The target is the zinc metalloproteinase nas-11 from Caenorhabditis elegans: SALYFEGNLIKKWDPSSPIRYVLDSSLEDLDKNDVRAAIYEIEKNTCIRFKELSSPPTGSHIVYYKVDSPTFCGLSYVGRADPANPVYLSFGCDNNKGVAIHETMHALGVAHQHLRNDRDQFITINWSNIDPQQYDAFVVVDSKLYTSYGVKYAYDSIMHYNGYTAAQNIAIPTMNPKTNSAVNLKVLGQRQKMGTTDIELLKKMYCQPGCDDKNVYCGAWALKDLCKNPGHDQYMAANCKKSCGLCAIGK

The starting design is a minibinder of 65 residues: MSRRRRRLTPHQRRRRAQADRIIERRGITDRDIAAMLRDFLIHSDEPPSVVRQRLGRIIAVDLRR

The site centres on the target strand from C73 to Y77 and the neighbouring H102, E103 and H106, which belong to the enzyme's zinc-binding motif. A short binder strand, positions 59 to 63, pairs with this target strand, while the binder's three helices and its loops reach the surrounding surface. Every structure and binding outcome here comes from computation, with nothing measured in the laboratory. Each trial edits the best design so far, called the reference, and is compared with it.

What happens when the binder strand takes two edits, A to Q at position 60 and D to P at position 62?

Predicted binding is weaker. In the reference, A60 forms a backbone hydrogen bond with target S76 and rests against H106, while D62 pairs with the backbone of target C73 and G74 and forms a salt bridge with R191. The variant cannot be placed reliably. Proline lacks a backbone NH and may disrupt strand pairing, and glutamine may crowd H106, but the trial does not separate these effects.

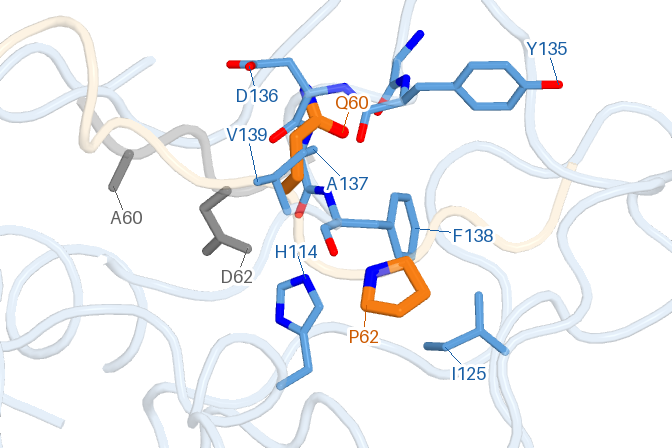
A to Q at position 60 and D to P at position 62 are overlaid on the reference pose, with old side chains gray, new ones orange, and target residues, including H114, Y135 and D136, blue. Here and below, any dashes link polar atoms that lie close in one sampled model; some don't hold up in repeat predictions, and the text doesn't count them.

How does F to E at position 40, in the second helix, fare?

It is predicted to diminish binding. The binder's F40 lies against target Y77, and with glutamate there is no dependable binding arrangement. A charged group that prefers water is probably a poor substitute for one aromatic ring meeting another.

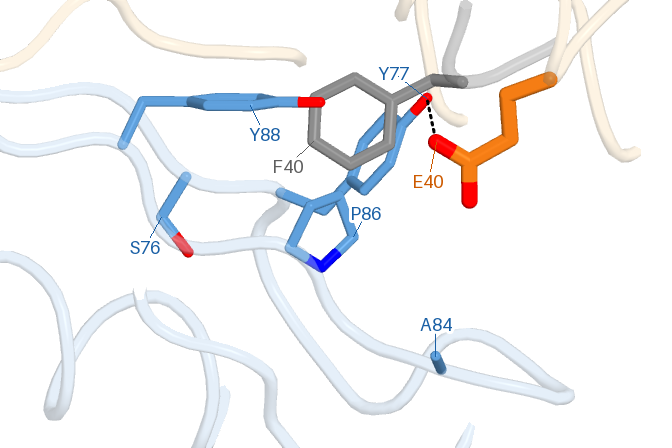
F to E at position 40 is shown with target Y77, P86 and Y88.

What follows from D to H at position 30, in the loop before the second helix?

Predicted affinity is lower. The binder's D30 touches target T71 and hydrogen bonds to it. The bulkier histidine may fail to reproduce that geometry, though the variant's placement is too uncertain to tell.

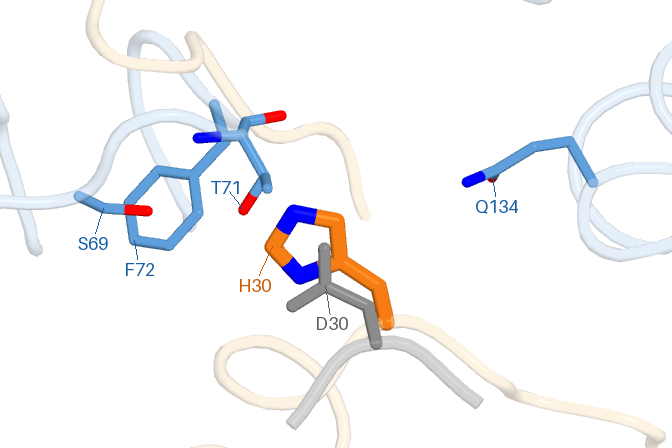
D to H at position 30 is overlaid on the reference pose with target S69, T71 and F72.

And R to N at position 57, in the third helix?

The modelled interaction gets weaker. The binder's R57 leans on target V139, and the variant has no trustworthy pose. Asparagine is shorter and uncharged, so the loss could reflect reach, charge or both.

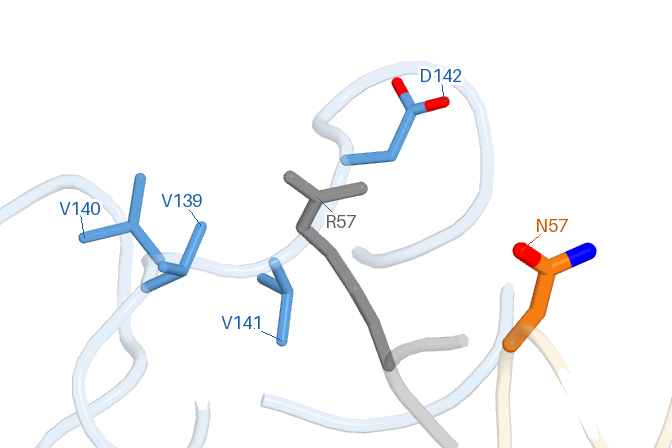
R to N at position 57 appears with target V139 through D142.

What does R to G at position 64, near the binder's C-terminus, do?

This edit is predicted to weaken binding. The binder's R64 hydrogen bonds to the backbone of target S69 and lies along P70, F72, C73 and C93. Where the variant sits is unclear, but glycine has no side chain to cover that surface and probably loosens the tail.

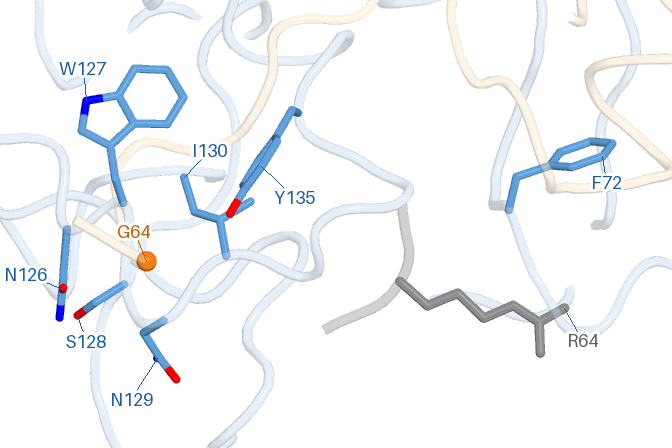
R to G at position 64 is superimposed on the reference pose, with target F72, W127 and Y135 among the residues drawn.

How does the design respond to V to I at position 61, in the strand?

Predicted binding is about the same, and the reference is retained. Like valine, isoleucine contacts target F72 and keeps a backbone hydrogen bond to Y161, although the contact with L75 goes. Elsewhere, binder R65 gains contact with target Y164, while a few interactions lapse, including the hydrogen bond from binder D30 to target T71. Both side chains are beta-branched and suit a strand, which may explain the tolerance.

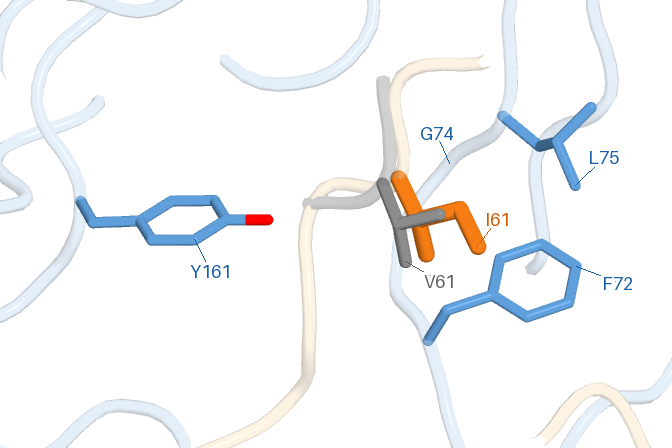
V to I at position 61 is shown with target F72, L75 and Y161.

What comes of R to K at position 26, in the first helix, together with L to K at position 55, in the third?

The pair lowers predicted affinity. In the reference, R26 forms a salt bridge with target D136 and L55 sits against target Y77; the variant's contacts cannot be assigned with confidence. The first edit preserves charge, whereas the second puts a charge on a hydrophobic contact. That makes position 55 the likelier cause on chemical grounds, though this trial does not isolate it.

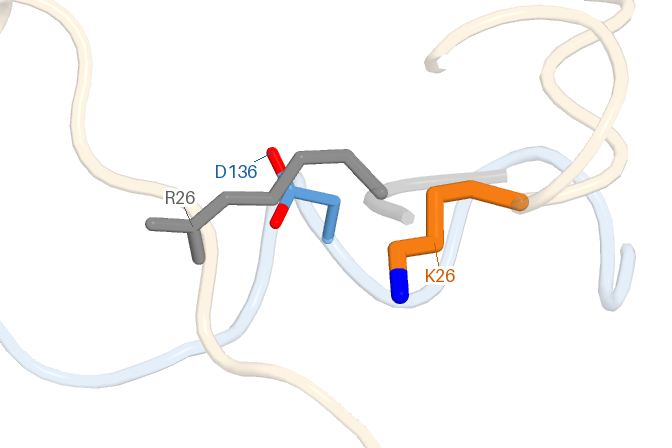
R to K at position 26 is overlaid on the reference pose with target D136.

What is the effect of I to L at position 58, at the end of the third helix?

It is predicted to boost binding, and the variant becomes the reference. Isoleucine contacts target Y77, V78 and Y146. Leucine keeps the last two, trades Y77 for I10, and adds a backbone hydrogen bond with V78. Moving the side-chain branch away from the backbone may let the two chains pair further. Elsewhere, binder E46 gains contacts with target A81 and D82, despite sharing the latter's charge, and binder R54 loses its hydrogen bond to target Y77.

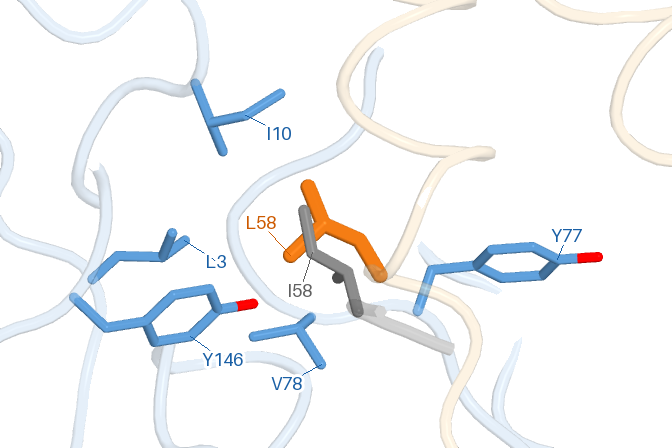
I to L at position 58 appears with target I10, Y77, V78 and Y146.

How does D to L at position 62, in the strand, turn out?

Predicted binding is much weaker. Besides its backbone pairing, binder D62 touches target H102 and lies between the like-charged E103 and the oppositely charged R191. Leucine would remove any repulsion from E103, but also the salt bridge to R191, and the variant finds no reliable placement. This polar spot seems to suit a small acidic residue, a reading consistent with the earlier proline variant.

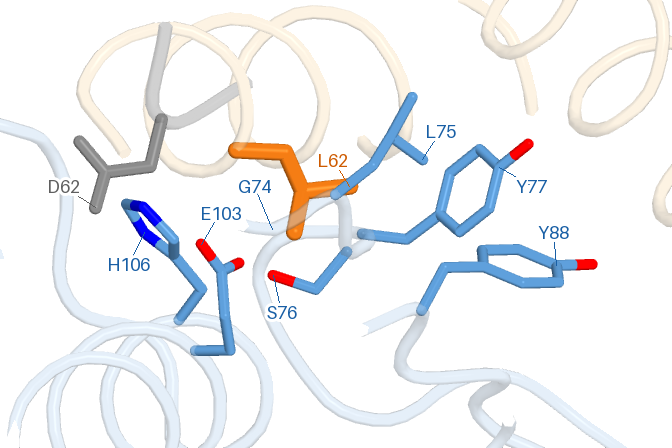
D to L at position 62 is superimposed on the reference pose with target G74, E103 and H106.

What about M to R at position 36, in the second helix, with E to A at position 46, in the following loop?

Predicted affinity falls sharply. The binder's M36 nestles among target V67, F72 and Y88, while its E46 touches target A81 and hydrogen bonds to the backbone of D82. The variant's pose is uncertain. A charge in that hydrophobic patch could be costly, but so could losing the loop contacts.

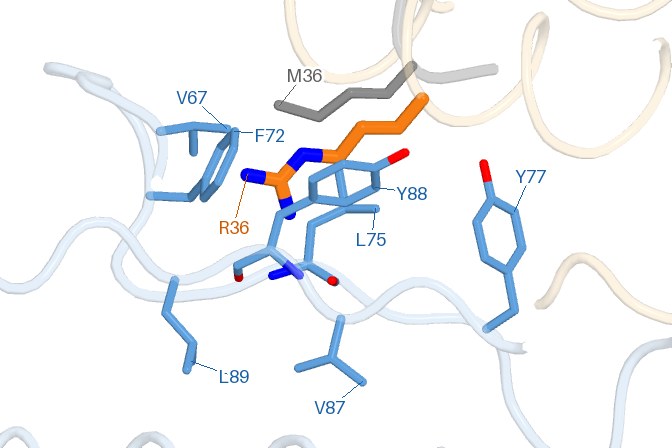
M to R at position 36 is overlaid on the reference pose with target V67, F72, L75 and Y88.

What happens with R to A at position 57, in the third helix?

The modelled interaction gets far weaker. In this reference, R57 both contacts target V139 and forms a salt bridge with D136. The binder shifts, leaving alanine only grazing target S76, V78, H106 and H112. The strand suffers too: binder I59 leaves target Y77, and binder A60 loses its backbone bond to target S76. Together with the asparagine result, this suggests that a long, positive side chain helps hold the binder in position.

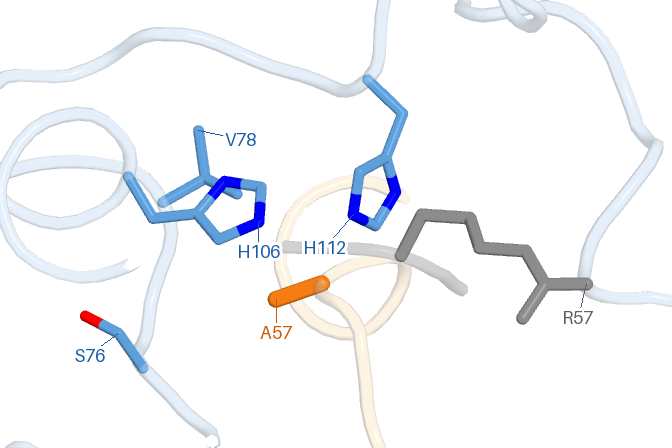
R to A at position 57 is shown with target S76, V78, H106 and H112, with the old binder overlaid on the new pose.

And R to A at position 54, one helical turn earlier?

This is predicted to diminish binding greatly. The binder's R54 lies against target I10, Y77 and A81 and hydrogen bonds to the backbone of V78, G79 and R80. No convincing pose emerges for the variant. Alanine's methyl group offers neither that reach nor those hydrogen-bond donors, which plausibly accounts for the loss.

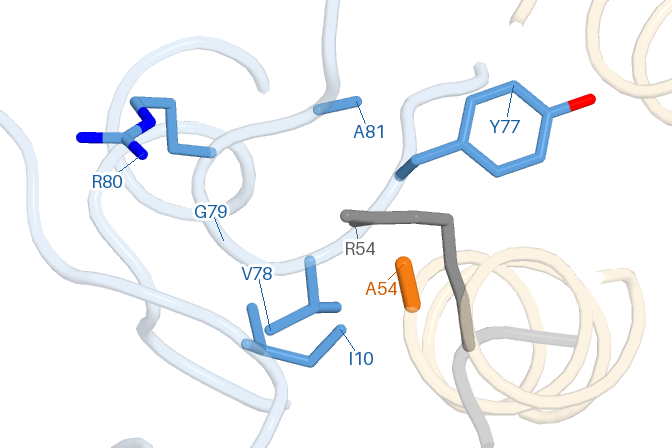
R to A at position 54 is superimposed on the reference pose with target I10 and Y77 through A81.

What do D to Y at position 32 and H to Y at position 43, both in the second helix, do together?

Predicted binding is much stronger, and both edits join L58 in the new reference. Previously, binder D32 only brushes target D68 and S69, and binder H43 scarcely reaches target P83. Now Y32 rests against target V67 and Y88, and Y43 against P83. The binder shifts, its M36 gaining target S76, Y77 and P86, while its D30 and I33 release target T71 and F72, respectively. The larger rings may seat the helix better on this largely nonpolar surface, but neither edit can be credited alone.

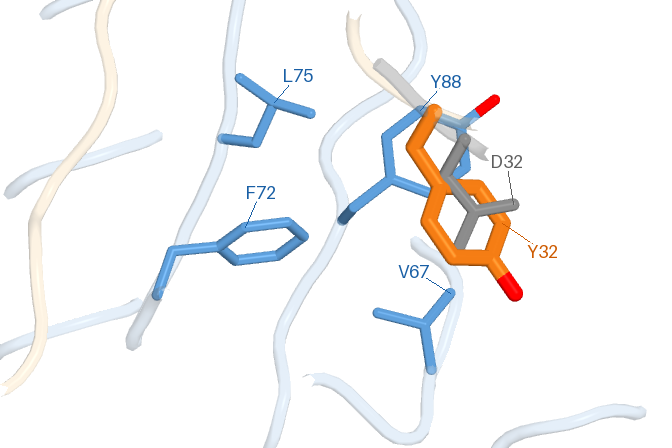
D to Y at position 32 appears with target V67, F72, L75 and Y88, with the old binder overlaid on the new pose.

How do M to I at position 36, in the second helix, and L to I at position 63, in the strand, fare?

Predicted affinity is far lower. Binder I36 keeps target L75 and Y88 but loses methionine's contacts with S76, Y77 and P86. Binder L63 lies against target Q134 and T165, whereas I63 merely skims T71 and C73. The pose changes, and despite some new contacts, binder Y32, F40 and Y43 part from target Y88, L9 and P83, respectively. Both edits preserve hydrophobicity, so shape probably matters at one or both positions.

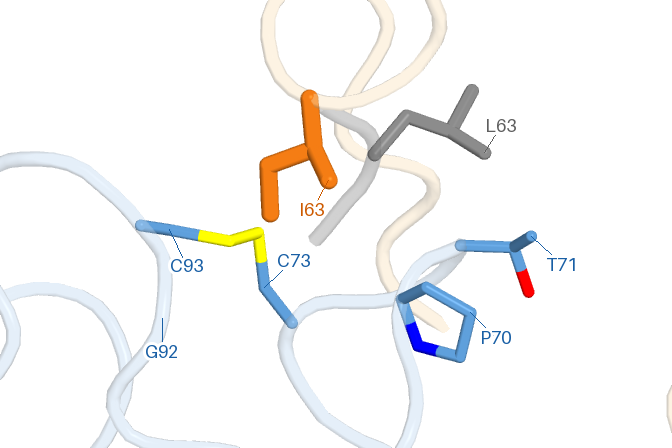
L to I at position 63 is shown with target P70, T71 and C73, with the old binder overlaid on the new pose.

What does R to K at position 26, in the first helix, do on its own?

Predicted binding is essentially unchanged, so the reference keeps arginine. Either residue forms a salt bridge with target D136, suggesting that the positive charge is what counts. This also points toward position 55 as the source of the earlier paired loss, although that trial uses a different reference.

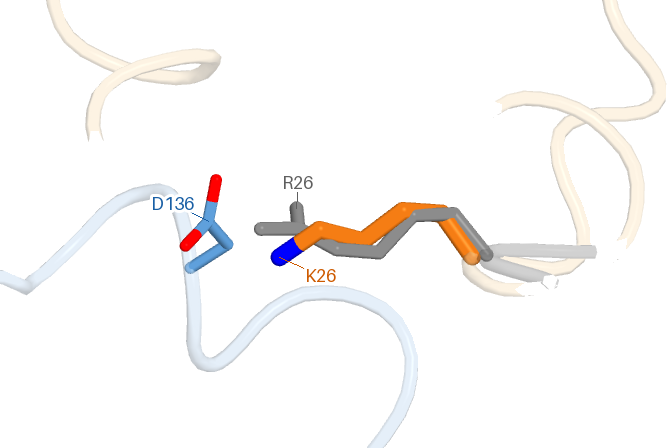
R to K at position 26 appears with target D136.

The best design overall carries D to Y at position 32, H to Y at position 43 and I to L at position 58. Its interface is modelled with confidence, and its predicted binding is much stronger than that of the starting design. Its sequence is: MSRRRRRLTPHQRRRRAQADRIIERRGITDRYIAAMLRDFLIYSDEPPSVVRQRLGRLIAVDLRR

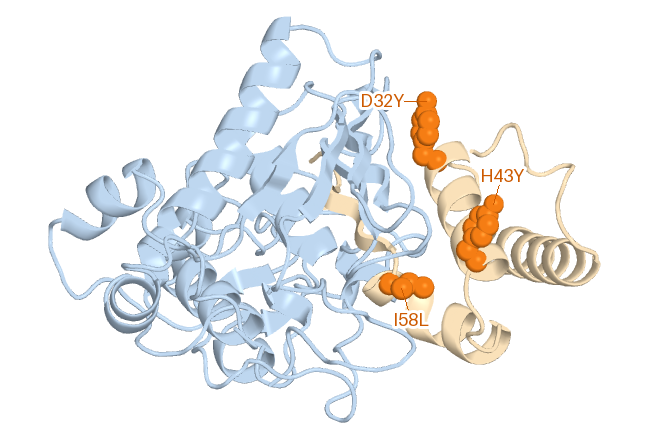
The whole final complex shows the target in pale blue, the binder in pale orange, and the side chains that differ from the start as orange spheres.

Against this target, the predictions favor a binder that pairs its backbone with target C73, G74, S76 and V78. Along that stretch of the binder, they favor leucine over isoleucine at 58, accept valine or isoleucine at 61, and prefer aspartate at 62, within reach of target R191. The small A60 and hydrophobic L63 are sensible to keep, although each is edited only as part of a pair.

Long, positive side chains flank the binder strand. In the best design, R54 forms a salt bridge with target D142, R57 forms one with target D136, and R64 covers the target loop from S69 to F72. Position 26 accepts arginine or lysine. On the second helix, the predictions favor a broad aromatic and hydrophobic face, with the Y32 and Y43 pair, M36 and F40 together meeting target V67, L75, Y77, P83 and Y88.

The predictions argue against shortening the arginines at 54, 57 and 64, removing the acid at 62, or putting an acid at 40. More tentatively, because the evidence comes from paired edits, they disfavor proline in the strand, a positive charge at 36 or 55, and isoleucine at 36 or 63.